Biochemist: What surface does this 67-residue minibinder cover on its target, a transglutaminase superfamily protein from Mucilaginibacter?

The target sequence is MEELLVFIIKVRKAFEQDDVKGSYVGFHDFPRGSCMDASILLGVLLEERLFGNYQLISAWNDLESHSHAWLENETHIIDVTADQFVTWPVQSLILEKTALPQHYAKFDILWREPVFQHRAVPDLGYYTALNLVKNAVFFNQF

The starting binder is MLEELRELLEKHFRVAFKAFEAAKDRPDYEITLYELGPGYAAVRIRRKDGSPSDALPDHFERFRVER

Structural biologist: It covers a patch of helices, strands and loops where hydrophobic target residues such as V25, W60 and P122 mix with charged ones, including D29, R32 and D37. All the structures and effects on binding here are computed, not measured. Each variant is compared with the parent, meaning the best design so far.

Biochemist: What does A19→I do in the binder's second helix?

Structural biologist: The modelled interaction is about the same, so the parent stays. Isoleucine rests against target W60, as alanine does. Some contacts appear elsewhere, including a hydrogen bond from binder R62 to target Y24, while others disappear, including binder K18 against target L110.

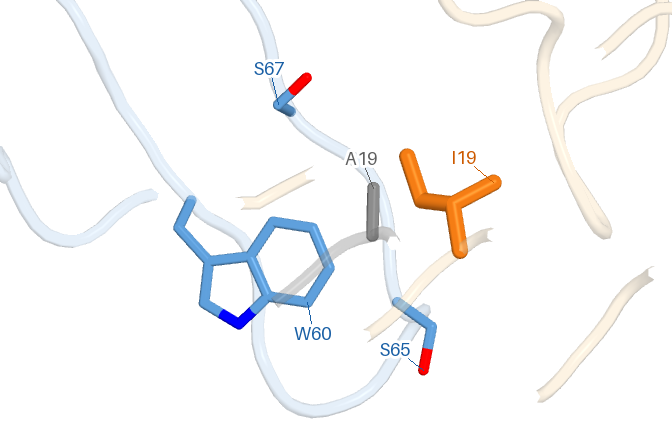
A19→I beside target W60, S65 and S67, with the old side chain gray, the new one orange and target residues blue. In every panel, a dashed line is a polar contact in that particular model; the text follows the consensus of the predictions, so the two can differ.

Biochemist: And D54→K, in a binder loop?

Structural biologist: Predicted binding holds level, and the change is not kept. Aspartate only grazes target E64, V86 and T87, whereas the longer lysine lies against T87, without evident benefit.

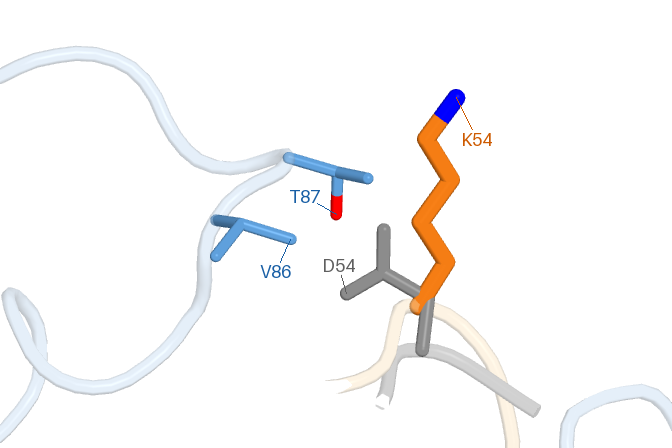
D54→K with target V86 and T87.

Biochemist: How about K18→P + P52→E + R62→Y?

Structural biologist: That brings a large predicted loss, with no reliable placement of the binder. In the parent, K18 touches target W60 and L110, P52 meets target R32, and R62, on the third strand, forms a salt bridge with target D37. Proline may disrupt the helix and tyrosine lacks the positive charge, but their effects cannot be separated.

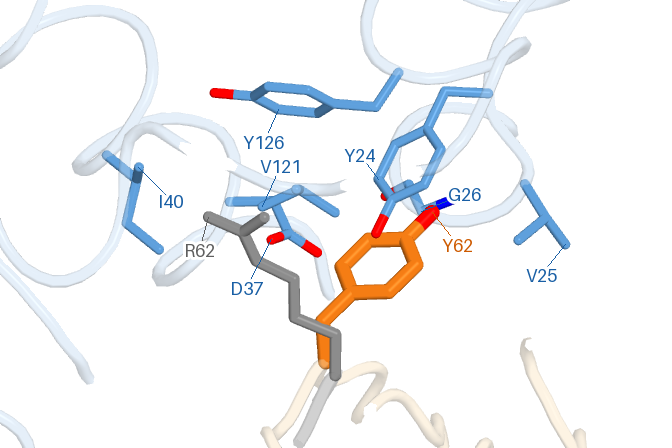
R62→Y overlaid on the parent's pose, near target Y24, D37 and V121.

Biochemist: What happens with A22→L + P52→G + E61→D?

Structural biologist: The modelled interaction gets weaker, and the pose is uncertain. The parent's helical A22 skims target S65, its P52 lies on target R32, and its strand residue E61 reaches target M36. Crowding, a looser loop or a shorter reach could each contribute.

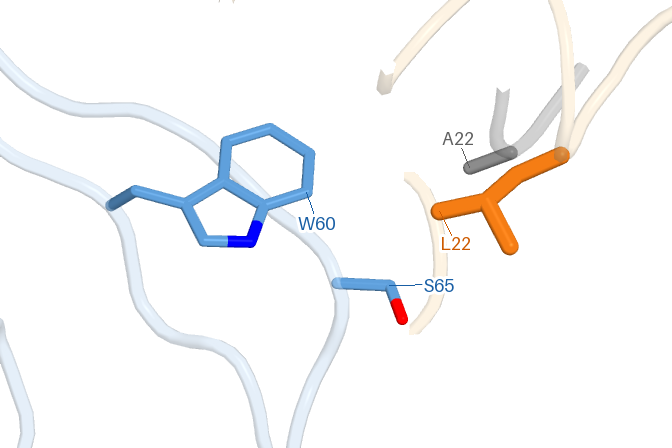
A22→L beside target W60 and S65.

Biochemist: And R14→L + Y40→I + R62→K?

Structural biologist: Predicted binding is similar, so the parent remains. Binder L14, in the second helix, settles on target L110, which arginine only brushes. On the second strand, I40 loses tyrosine's hydrogen bond to the target A120 backbone but still touches target V121. Binder K62 pairs with target D123 instead of D37 and hydrogen-bonds to target Y24. These exchanges may balance out.

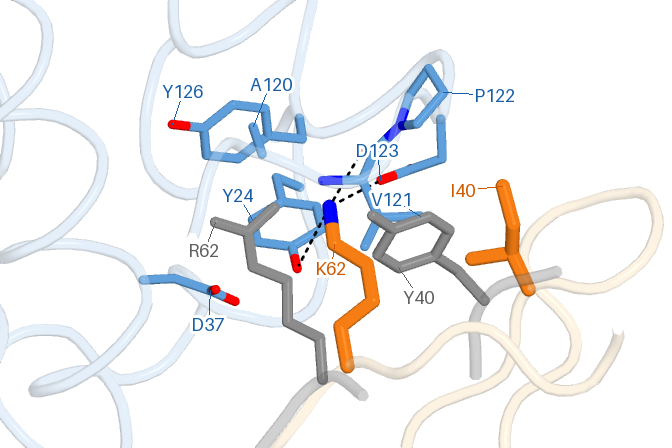
R62→K and Y40→I among target Y24, D37, A120, V121 and D123.

Biochemist: What about A55→D in the loop?

Structural biologist: The prediction hardly moves, and alanine stays. Either residue sits at the fringe of target E64 and S65, and aspartate adds only a glancing approach to target H66.

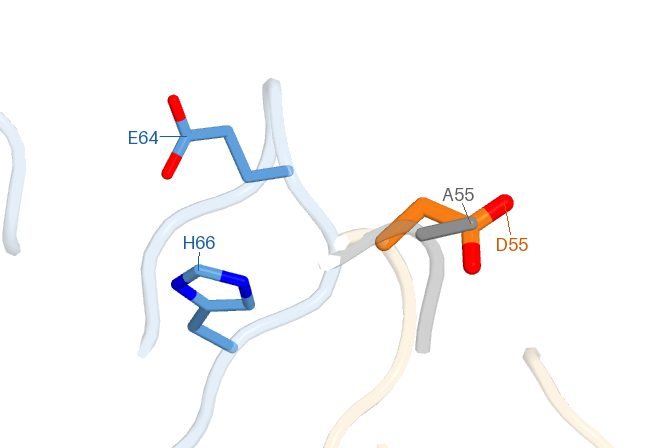
A55→D with target E64 and H66.

Biochemist: What does L36→R + P52→S + P57→K give?

Structural biologist: A predicted loss, and the binder has no settled position. The parent's L36, on the first strand, lies against target D123, while its loop prolines P52 and P57 meet target R32 and H66. Replacing both prolines may loosen the loop, though the arginine could matter too.

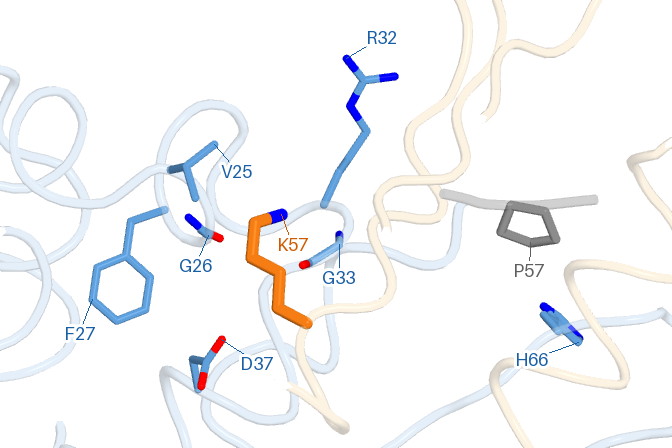
P57→K overlaid on the parent's pose, near target R32, G33, D37 and H66.

Biochemist: And A55→P?

Structural biologist: It is a predicted tie, leaving the parent in place. Proline just grazes target E64. Binder position 55 may accept both a charge and a rigid ring because its side chain contributes little to the interface.

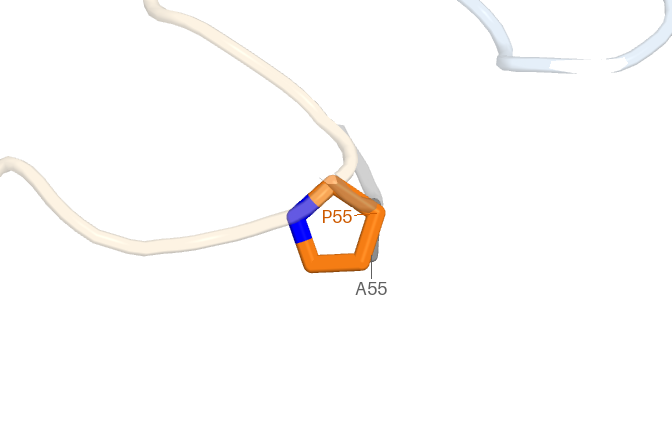
A55→P, with no target residue near enough to be drawn.

Biochemist: How does K18→Y fare in the second helix?

Structural biologist: It gives a predicted loss. Lysine lies along target W60 and L110, while the tyrosine variant has no dependable pose. This change stands alone, so I infer that lysine's flexibility or charge suits the site better than an aromatic ring.

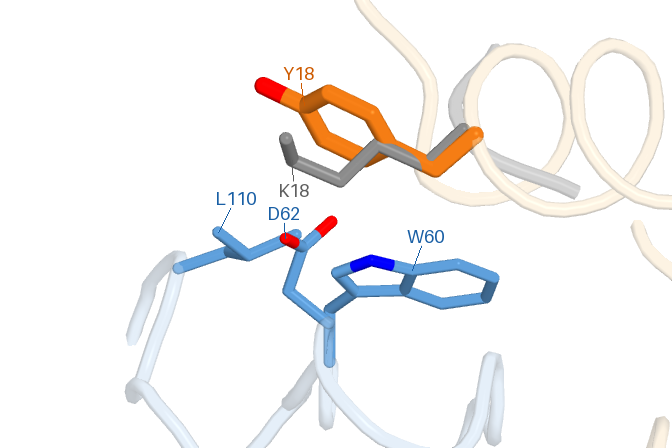
K18→Y near target W60, D62 and L110.

Biochemist: What does P57→H do in the loop?

Structural biologist: The modelled interaction stays comparable, and proline is retained. Histidine keeps the contact with target H66, hydrogen-bonds to it and reaches target F85. However, binder D58 loses its salt bridge with target R32, which may offset those additions.

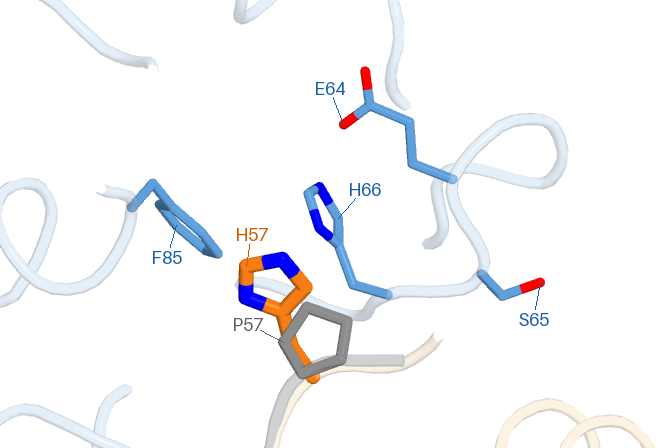
P57→H beside target E64, S65, H66 and F85.

Biochemist: And G50→A?

Structural biologist: Predicted binding weakens, with no trustworthy pose. The backbone of this loop glycine hydrogen-bonds to target R32. Glycine allows backbone angles that other residues disfavor, so even a methyl group might disturb that arrangement.

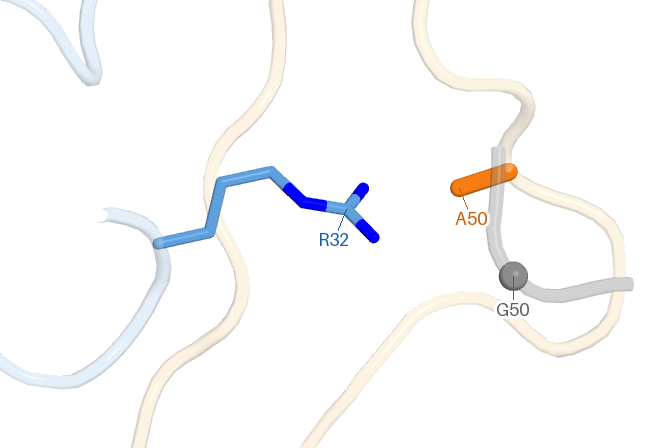
G50→A overlaid on the parent's pose, beside target R32.

Biochemist: What comes of A19→D + P57→V + R62→L?

Structural biologist: The modelled interaction gets much weaker, and the new contacts cannot be assigned. Aspartate puts a charge where alanine meets target W60, valine replaces the proline against target H66, and leucine cannot make arginine's salt bridge to target D37. Any of these could be costly.

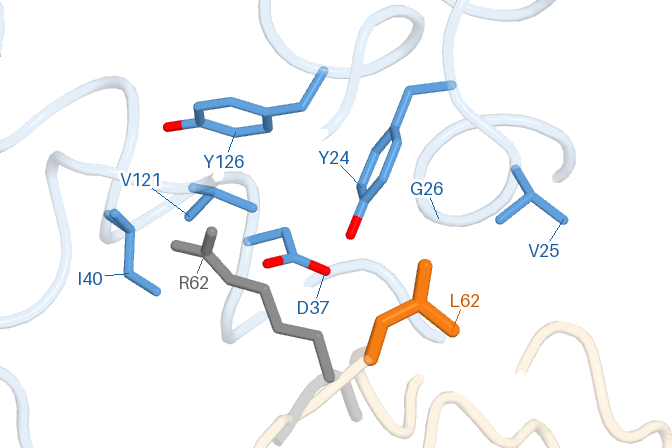
R62→L overlaid on the parent's pose, near target Y24, D37 and V121.

Biochemist: How about G37→R + L56→S + D58→S?

Structural biologist: The result is a predicted loss, with the binder's position unresolved. In the parent, G37 on the first strand makes a backbone hydrogen bond with target P122, L56 touches target S65, and D58 pairs with target R32. Removing D58 could ease repulsion from target D29, but also sacrifices that salt bridge. No single change can be blamed.

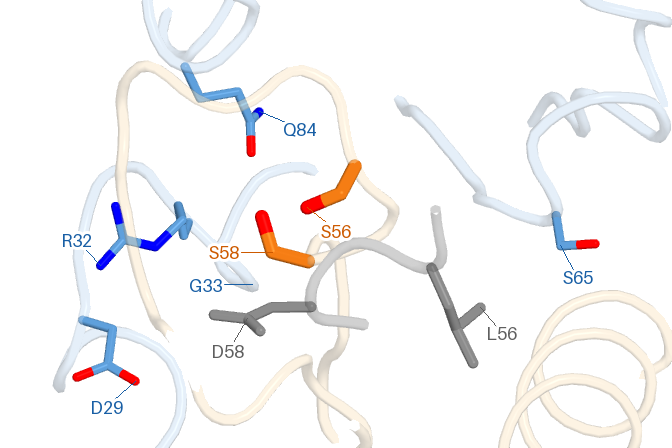
D58→S and L56→S with target D29, R32 and S65.

Biochemist: And F13→A + R44→K + D54→K?

Structural biologist: This is a predicted gain, and all three changes pass into the new parent. Binder position 13, in a loop, has no steady target contact either way. On the second strand, K44 keeps arginine's hydrogen bond to the target V25 backbone but loses its packing there, while binder K54 now leans on target V86. D54→K is neutral alone, and these contacts do not explain the gain.

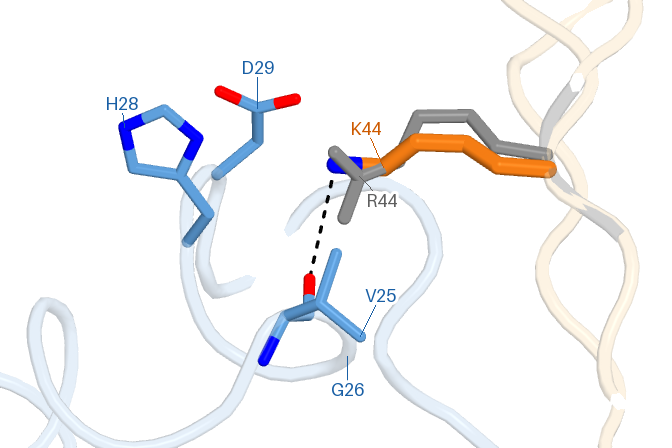
R44→K beside target V25, G26, H28 and D29.

Biochemist: What happens with V15→P + K44→R + H59→F?

Structural biologist: The modelled interaction gets weaker, and no clear pose emerges. In the parent, helical V15 sits against target S58 and L110, and H59 on the third strand hydrogen-bonds to target S67. Proline could distort the helix, phenylalanine's side chain cannot make that bond, and K44→R undoes part of the previous variant. Their separate effects are unknown.

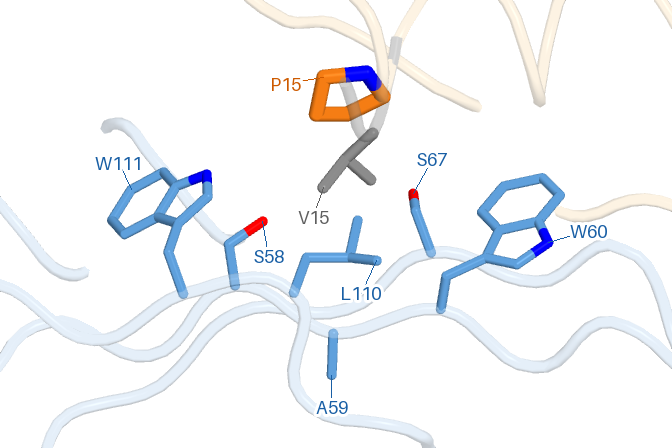
V15→P near target S58, W60 and L110.

Biochemist: And V15→I by itself?

Structural biologist: That is a predicted loss, so valine stays. Isoleucine touches the same target residues, S58 and L110, but binder E61 loses contact with target M36. The extra bulk may nudge the binder out of position.

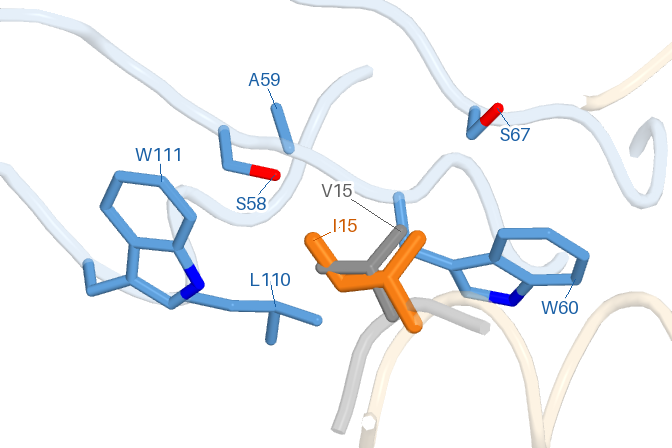
V15→I near target S58, W60 and L110.

Biochemist: How does A19→G + L36→Y + L56→M fare?

Structural biologist: The predicted loss is large, and the binder cannot be placed with confidence. The parent's A19, L36 and L56 rest on target W60, D123 and S65, respectively. Glycine removes the side chain facing the tryptophan and may destabilize the helix, while tyrosine and methionine might fit less well than the leucines.

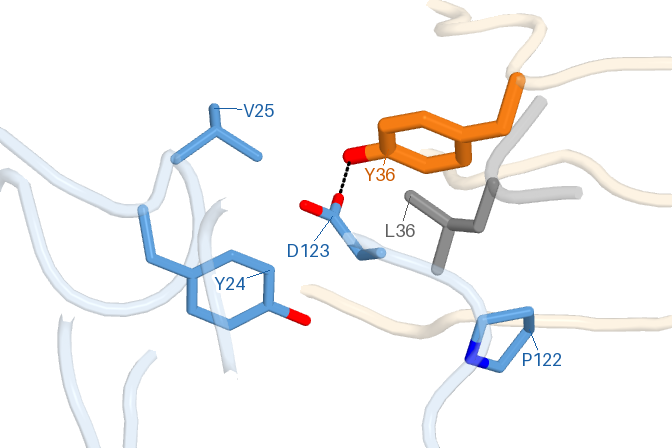
L36→Y with target Y24, V25, P122 and D123.

Biochemist: What does A19→I do on the current parent?

Structural biologist: The modelled interaction gets much stronger, and this variant becomes the parent. Isoleucine lies on target W60, as alanine does, but binder V15 now joins it there, leaving target S58 and L110. Binder K18 trades target L110 for a salt bridge with target D62, and binder G37 regains its backbone hydrogen bond with target P122. The larger hydrophobic side chain may help seat the helix around the tryptophan. Since the same change is neutral in the starting design, its benefit appears to depend on one or more of the changes at binder positions 13, 44 and 54.

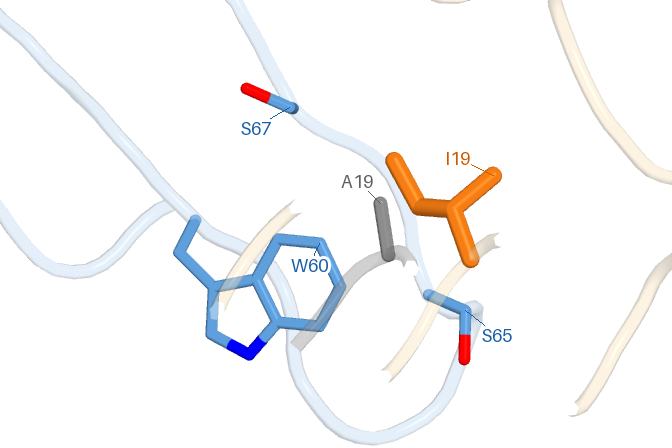
A19→I beside target W60, S65 and S67.

Biochemist: Which design is best overall?

Structural biologist: That last one, which carries F13→A + A19→I + R44→K + D54→K. It shows a large predicted gain over the start, and its interface is modelled with confidence.

Its sequence is MLEELRELLEKHARVAFKIFEAAKDRPDYEITLYELGPGYAAVKIRRKDGSPSKALPDHFERFRVER

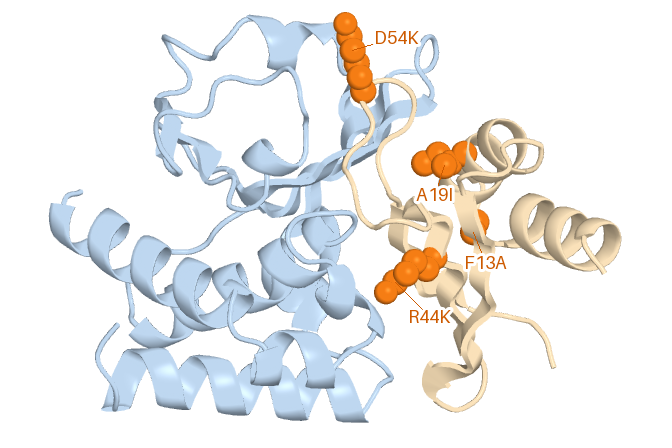
The final complex, with the target pale blue, the binder pale orange and the side chains that differ from the start as orange spheres.

Biochemist: So what does this target want from a binder?

Structural biologist: The predictions favor a helix that covers target W60 with aliphatic side chains, binder V15 and I19, alongside a lysine at 18 that also reaches target D62. On the strands, they favor positive side chains facing the target's acids: binder K44 and R46 pair with target D29, and binder R62 with target D37. Lysine is tolerated at binder position 62 in one combination. Aromatic binder residues complete the packing, Y34 and F60 on target V25 and Y40 on target P122, though none is tested alone. In the loop, binder G50 and D58 hold target R32, while binder P57 lies on target H66 and F85.

The clearest changes to avoid are V15→I, K18→Y and G50→A, each a predicted loss by itself. Prolines in the second helix, aspartate or glycine at 19, an uncharged residue at 62 and replacement of P52 also look risky in the binder, but that evidence comes only from combined changes.